# A Nanobody Against a LexA Family Regulator, Edit by Edit

The target is a LexA family transcriptional regulator from Enterobacterales, possibly a single domain of it. Everything here is computed, not measured: structures come from a prediction model, and each verdict on binding reflects how favorably that model judges the variant's interface.

Target sequence: MGFPSPAADYTEKPISLDALCIHKPHATYFMRAGQAYLRAGIQKGATLVVDASVKPFDGSIVIVALGGEFVVKRLRLHPAPALLPLDYAGTPVPIDLDDMDENNATRIFGVMTYCVNDMRTAEFDDTPYGIDS

Starting nanobody: QVQLQESGGGLVQAGGSLRLSCAVSGSFSRILEMGWYRQAPGKQREFVASIMLSGITNYRDSVKGRFTISRDNAKNTVYLQMNSLKPEDTAVYYCNAYILLNPYDIRFGQYWGQGTQVTVSS

In silico complex, binder last:
């Protein structure tokens, strides 16, 4: 009586973070979060996975060069292009994406696709929304 | 620490071609964008072409169809093939790169070469 077990034939590949997170290795790079963005679920020191081949879209988390520094912002496209803080309400910073001749164009270096937190030392934002800390 | 070295400039007659090269050396994590700017006497420095890590290219309108940017990732080198050159292309051409030095983030350098002269005679 030998009835092959479906479970024995059903094998899933092991989970790999590279396989889950890296779809275009030539256009993917990593950075570390220099600060926490807790309302966005990003811990300080998290590994950020950035895909330079993803076209930025409304609401995407983007990497931009600003003031000689590399910053993480949320992109707003409507009603007009702007950069927003990632995890708090703040004043939009208008940007110019339309001038591909470029002297004044804001450069976007990719879209953050994944964030890997080390939860052993995780911080939490337990301040209620709207209360001045 | 990071150096950009241009080569390939020179004197050429109108209608001719030149190929500029720029090699990046030093210690870094990734080159996120490479490109070329130019500056003619008495004018502001202007964008010419760029190539992103993804391979996406951008060109100044006045050079589209005549100039082609490419990169060799194994050599960390960017090339600008300049065809159908015109006297108005005469300028010092500067290599430029946006470089992530390490994954710890916040110092994101825009690095410049010293420039190479391109002169197009009529």
């Amino acid at each position: 009586m030998g009835f092959p077990s479906p479970a024995a034939d059903y094998t899933e590949k092991p989970i790999s973070l590279d396989a889950l997170c890296i779809h275009k290795p030539h256009a993917t790079y990593f950075m570390r979060a220099g600060q926490a963005y807790l309302r966005a679920g990003i811990q300080k020191g998290a590994t950020l996975v950035v895909d330079a081949s993803v076209k930025p879209f409304d609401g995407s988390i983007v990497i931009v060069a600003l003031g000689g520094e590399f910053v993480v912002k949320r992109l707003r496209l409507h009603p007009a292009p702007a950069l927003l803080p990632l995890d708090y309400a703040g004043t939009p910073v208008p940007i110019d994406l339309d001038d591909m001749d470029e002297n004044n164009a804001t450069r976007i270096f990719g879209v953050m696709t994944y964030c890997v937190n080390d939860m052993r030392t995780a911080e939490f934002d337990d301040t209620p929304y709207g209360i001045d800390s | 620490q990071v150096q950009l070295q241009e080569s390939g400039g020179g004197l050429v007659q109108a209608g001719g071609s030149l190929r500029l090269s720029c090699a990046v050396s030093g210690s870094f994590s990734r080159i996120l964008e490479m490109g070329w700017y130019r500056q003619a006497p008495g004018k502001q420095r202007e964008f010419v072409a760029s190539i992103m890590l993804s391979g996406i290219t951008n060109y100044r309108d006045s050079v589209k169809g005549r100039f082609t940017i490419s990169r060799d990732n194994a050599k960390n080198t960017v090339y600008l093939q300049m065809n159908s050159l015109k006297p108005e292309d005469t300028a010092v051409y500067y290599c430029n790169a946006y470089i992530l030095l390490n994954p710890y983030d916040i110092r994101f350098g825009q690095y410049w070469g010293q420039g190479t002269q391109v002169t197009v005679s009529s």

Residues are numbered sequentially along each chain, not by an antibody scheme.

How does the starting design sit? Its CDR3 runs along two target strands, with backbone hydrogen bonds from Pro103 to the target's Arg32, Ile106 to Phe70 and Phe108 to Gly68. Leu100 lies against the target's Tyr29 and Phe70. From CDR1, Leu32 covers the target's Tyr29 and Phe109, while Glu33 forms a salt bridge with its Arg107. In CDR2, Leu53 and Ser54 rest on a small patch around the target's Ala52. One blemish: the binder's Asp61 sits near the target's Asp101, a like charge.

## S54D

Let's begin in CDR2. Is S54D a good idea or a bad idea for binding? A bad idea: predicted binding drops sharply, and the template stays as it is. Ser54 touches the target's Ala52 and Ser53. With Asp54 the model finds no pose it trusts, so there are no new contacts to compare. A likely reason is that a charged side chain gains little beside such small, uncharged neighbors.

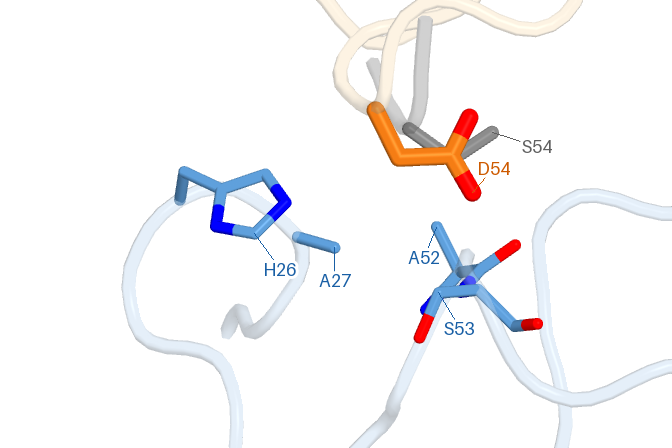
S54D laid onto the earlier design's pose, with the old side chain in gray, the new one in orange, and the target's His26, Ala27, Ala52 and Ser53 in blue. The close-ups each come from a single predicted structure, whose polar contacts are dashed; only those that persist from model to model count as bonds in the text.

## L100I

Would L100I in CDR3 be a gain or a loss? A loss, by the prediction, so the template is unchanged. Ile100 still meets the target's Tyr29 and Phe70, just as Leu100 does. The damage shows up nearby: the backbone hydrogen bonds of Pro103, Ile106 and Phe108 to the target all disappear, though Ile106 gains contact with its Met31. Leucine and isoleucine are equally greasy but differently shaped, and that may be enough to disturb the loop.

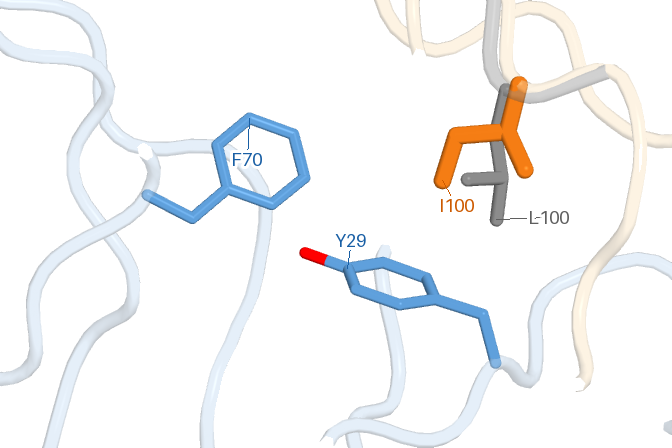
L100I, with the old binder laid onto the new pose, beside the target's Tyr29 and Phe70.

## I106S

Would I106S, further along CDR3, tighten or loosen the grip? Tighten it, the model predicts, and this variant becomes the template. Ile106 holds the target's Phe70 through a backbone hydrogen bond, and Ser106 keeps that bond. The isoleucine side chain has no listed contact of its own, so little is given up. The contacts alone don't explain the gain; perhaps a small polar side chain is simply more at ease here than an unpartnered greasy one.

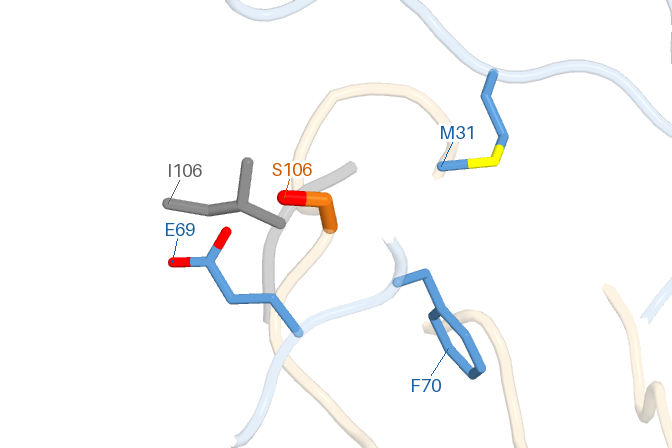
I106S near the target's Met31, Glu69 and Phe70.

## S106R

Imagine a binder that differs from the new template only by S106R. How would its affinity compare? Much lower, by the prediction, and the template stays. Ser106 has its backbone bond to the target's Phe70; for Arg106 the model offers no reliable placement. The target's own Arg32 lies close to this stretch of CDR3, so a second positive charge, on a long side chain, is probably unwelcome.

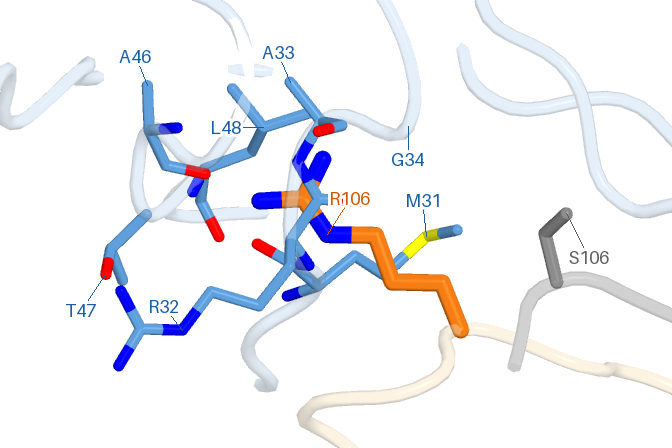
S106R laid onto the earlier design's pose, among target residues including Met31, Arg32 and Leu48.

## Y104G

Suppose we introduce Y104G, two residues back in CDR3. What happens to binding? It is predicted to fall steeply, so the template holds. Tyr104 lies against the target's Arg32 and hydrogen-bonds to it. Gly104 retains only a backbone hydrogen bond to that arginine. Elsewhere, Glu33 loses its packing against the target's Arg107, while Phe47 picks up Asp101. The plain inference is that glycine has no side chain with which to cover the arginine.

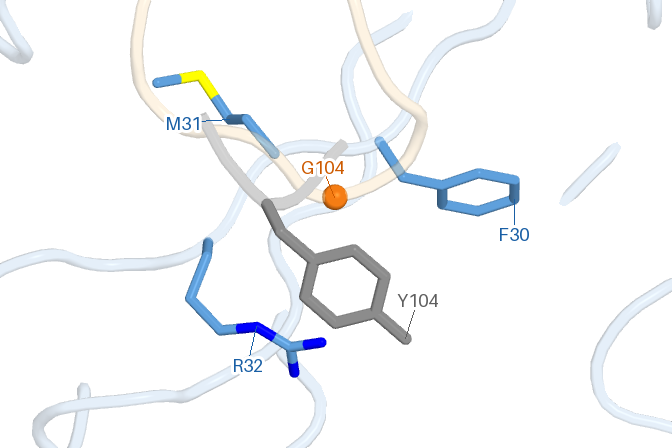
Y104G, with the old binder laid onto the new pose, near the target's Phe30, Met31 and Arg32.

## L32Y/Y104D

Now two edits at once, L32Y in CDR1 and Y104D in CDR3: good idea or bad? Bad, with a large predicted drop, and the template stays. In the template, Leu32 touches the target's Tyr29, Phe70 and Phe109, and Tyr104 engages its Arg32. Neither replacement gets a dependable pose. Asp104 has the charge to attract an arginine but lacks tyrosine's ring, which may be the weakness. How much L32Y contributes, this pair cannot say.

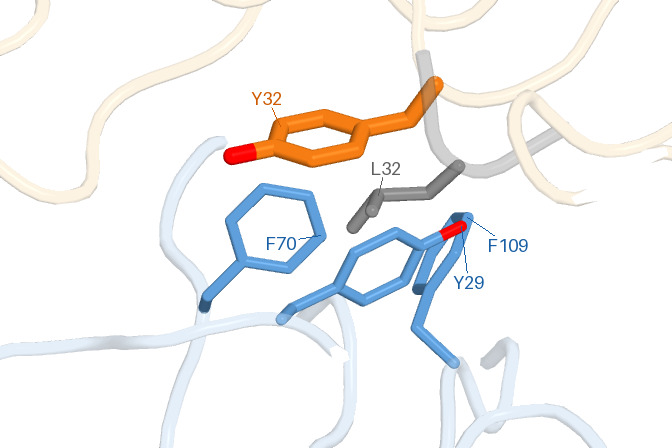
The L32Y edit beside the target's Tyr29, Phe70 and Phe109.

## S54Y/Y98W

Would S54Y in CDR2 together with Y98W in CDR3 be a gain or a loss? A loss, the model expects, and the template is kept. Tyr54 still reaches the target's Ser53 and adds Ala27, but gives up Ala52, including the hydrogen bond Ser54 makes to its backbone. Trp98 adds Ala65 and keeps Arg107 and Phe109 in contact, yet loses Tyr98's hydrogen bond to Arg107. Phe108's backbone bond to Gly68 goes too. Extra aromatic surface seems not to repay the lost polar contacts, though the two edits can't be separated.

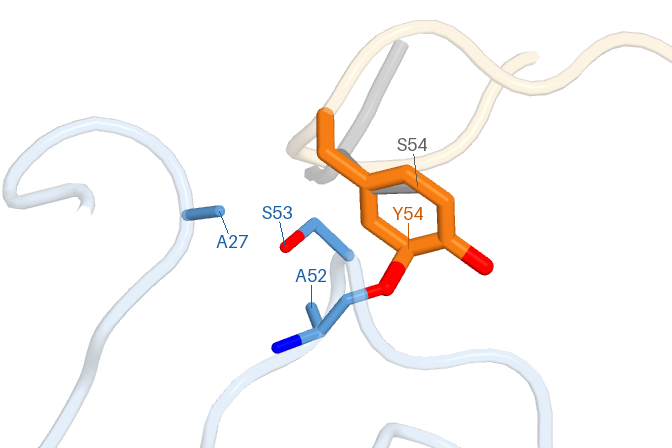
The S54Y edit near the target's Ala27, Ala52 and Ser53.

## L32V

Would L32V alone, back in CDR1, tighten or loosen the grip? Loosen it, and by a lot, according to the prediction; the template stays. Val32 still meets the target's Tyr29 and Phe109 but no longer reaches Phe70. Neighbors slip as well: Leu53 loses the target's Ala52, and Leu100 loses its Tyr29. Valine is greasy like leucine but smaller, so it probably fills this spot less well.

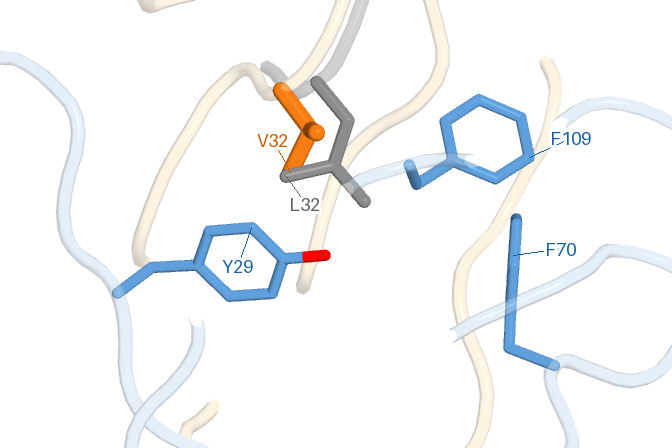
L32V beside the target's Tyr29, Phe70 and Phe109.

## I99S

Picture the template with a single change, I99S in CDR3. How does its affinity compare? Far lower, by the prediction, so the template remains. That may surprise you, because Ile99 only grazes the target's Phe70, and Ser99 does the same. The one listed loss is Arg30's contact with the target's Tyr29. The contacts don't account for so large a drop; a greasy residue here may matter more to the loop itself than to the target.

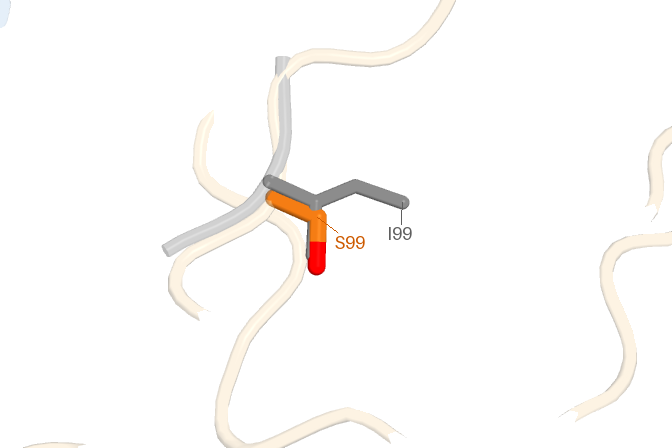
I99S, with no target residue close enough to be drawn.

## L32W

If valine is smaller than leucine, what happens to binding when we go the other way, with L32W? It decreases, again by a large predicted margin, and the template is untouched. Leu32's contacts with the target's Tyr29, Phe70 and Phe109 have no trustworthy counterpart, since the model cannot settle on a pose for Trp32. The side chain is likely too bulky for the space leucine occupies.

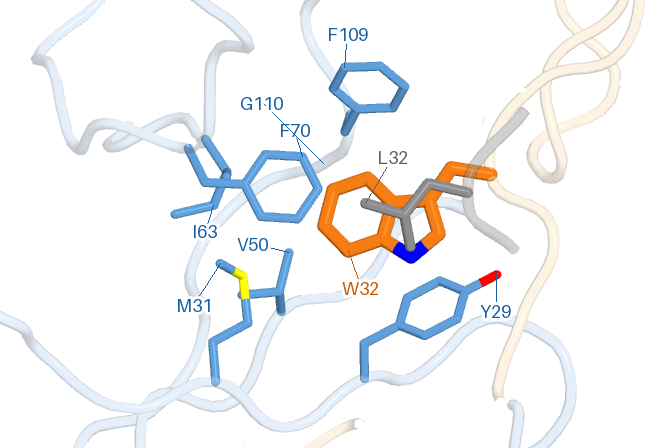
L32W among target residues including Tyr29, Met31, Phe70 and Phe109.

## S106Y

Back to CDR3: is S106Y a good idea or a bad one? A bad one, the model predicts, and the template stands. Tyr106 lies against the target's Arg32 but loses Ser106's backbone hydrogen bond to Phe70. Arg30 gains a hydrogen bond to the backbone of the target's Pro25. An aromatic ring often suits an arginine, so the likelier trouble is size, with the larger side chain shifting the loop off its strand partner.

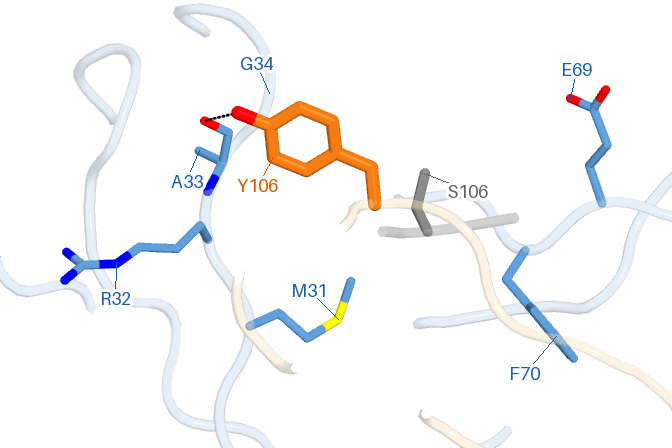
S106Y near target residues including Met31, Arg32, Glu69 and Phe70.

## S29Y/G109P

Would S29Y in CDR1 with G109P in CDR3 be a gain or a loss? A gain, by the prediction, and this pair is carried forward as the template. Neither Ser29 nor Gly109 has a steady contact with the target. The binder's new Tyr29 stacks up against the target's Tyr29 and hydrogen-bonds to the backbone of its Phe30, while Pro109 touches the target's Ala65, Gly68, Glu69 and Phe70. Some contacts are lost, among them Arg30's hydrogen bond to the backbone of His26. Two idle positions now add surface against the target, a plausible reason for the gain, but the edits' shares are unknown.

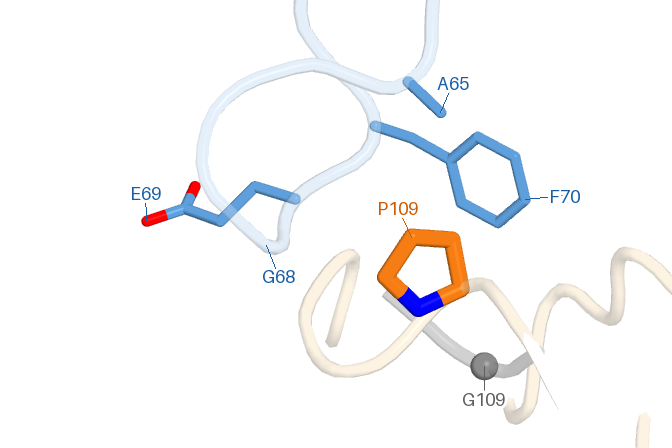
The G109P edit near the target's Ala65, Gly68, Glu69 and Phe70.

## L53W/Y104M

Would L53W in CDR2 plus Y104M in CDR3 tighten or loosen the new template's grip? Loosen it, with a large predicted loss, so the template stays. Trp53 gains the target's His26, including a hydrogen bond to its backbone, and keeps Ala27 and Ala52 but drops Tyr29. Met104 still touches Arg32, without Tyr104's hydrogen bond. Methionine has neither ring nor hydroxyl to offer that arginine, which may outweigh what tryptophan adds; the pair leaves this open.

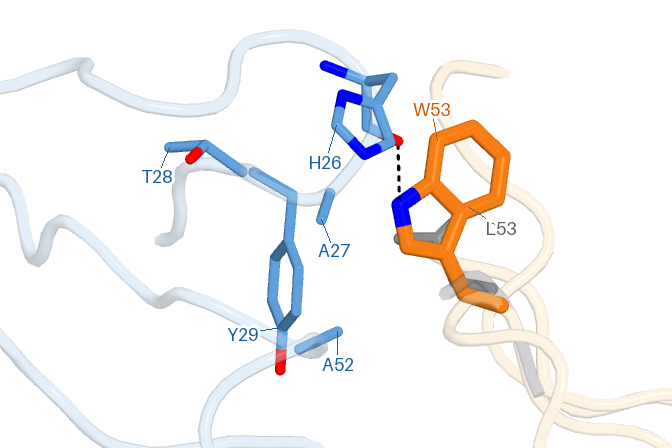
The L53W edit near target residues including His26, Ala27, Tyr29 and Ala52.

## Y104E/F108Y

Imagine the template with Y104E and F108Y, both in CDR3. How does its affinity compare? Much lower, the model predicts, and the template is kept. Tyr104's contact and hydrogen bond with the target's Arg32, and Phe108's backbone bond to its Gly68, give way to a pose too uncertain to read. Glu104 could attract the arginine by charge, but without an aromatic ring that may not suffice. F108Y's part is unresolved.

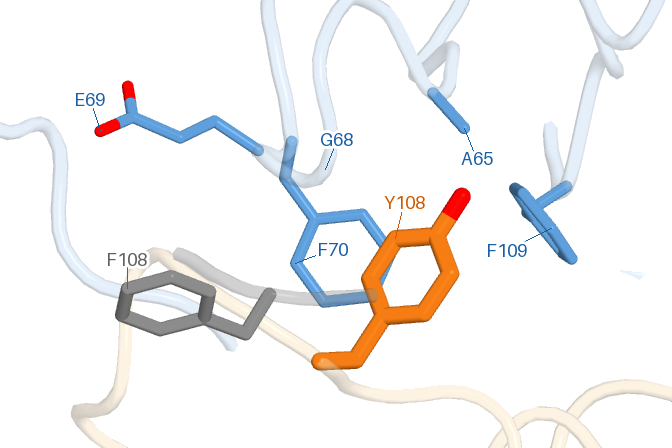
The F108Y edit near target residues including Ala65, Gly68, Glu69 and Phe70.

## L32F/P103R

And if we introduce L32F in CDR1 with P103R in CDR3, what happens to binding? It decreases, by a large predicted margin, and the template stays. Leu32 covers the target's Tyr29, Phe70 and Phe109; Pro103 touches Met31 and shares a backbone hydrogen bond with Arg32. Neither new side chain is placed with any confidence. Arg103 would bring positive charge close to the target's Arg32, a probable cost, but Phe32 may be at fault too.

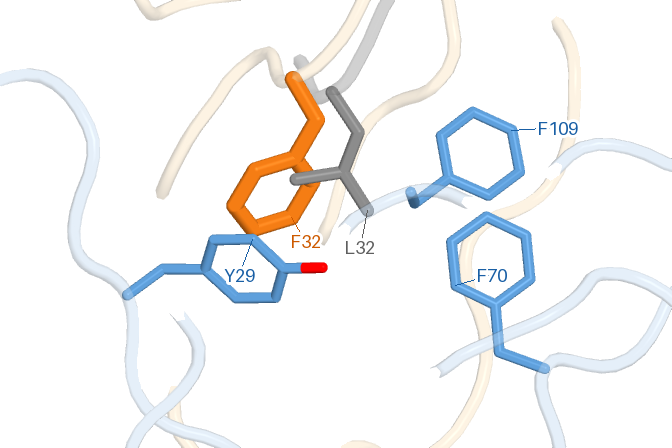
The L32F edit beside the target's Tyr29, Phe70 and Phe109.

## The design that stands

The best design is therefore the template carrying I106S, S29Y and G109P. Its predicted binding is far better than the start's, and the model is confident of its interface.

Final nanobody: QVQLQESGGGLVQAGGSLRLSCAVSGSFYRILEMGWYRQAPGKQREFVASIMLSGITNYRDSVKGRFTISRDNAKNTVYLQMNSLKPEDTAVYYCNAYILLNPYDSRFPQYWGQGTQVTVSS

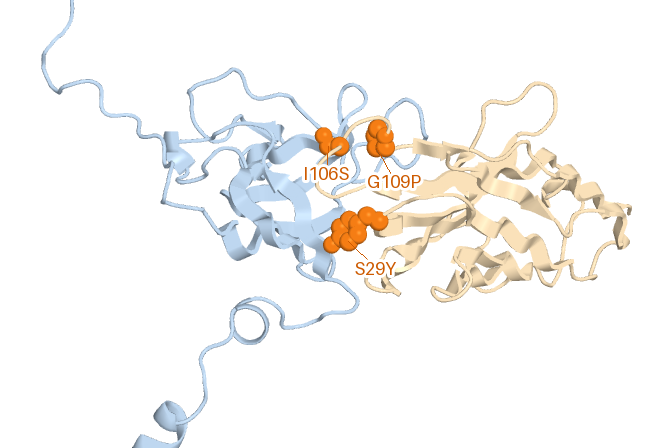
The whole final complex, with the target in pale blue, the binder in pale orange, and the side chains that differ from the start as orange spheres.

## What this target wants from a binder

The predictions favor a greasy side chain of just the right size against the target's Tyr29, Phe70 and Phe109. At position 32 that means leucine: valine and tryptophan each fail alone, and tyrosine and phenylalanine fail in pairs. Leucine also beats isoleucine at 100.

The target's Arg32 calls for tyrosine at 104. Removing the side chain is costly by itself, and Asp, Glu and Met all appear in losing pairs. Extra positive charge nearby looks unwise: arginine fails alone at 106, and at 103 within a pair.

Position 106 favors small, polar serine over isoleucine, arginine or tyrosine, with its backbone bonded to Phe70. Position 54 also favors serine; aspartate is worse alone, tyrosine in a pair. Keep isoleucine at 99, even though its contacts don't explain why.

Tyrosine at 29 and proline at 109 help as a pair, suggesting that idle edge positions are worth filling. Glu33 and Tyr37, which both engage the target's Arg107, were never changed, so their value is inferred from contacts alone.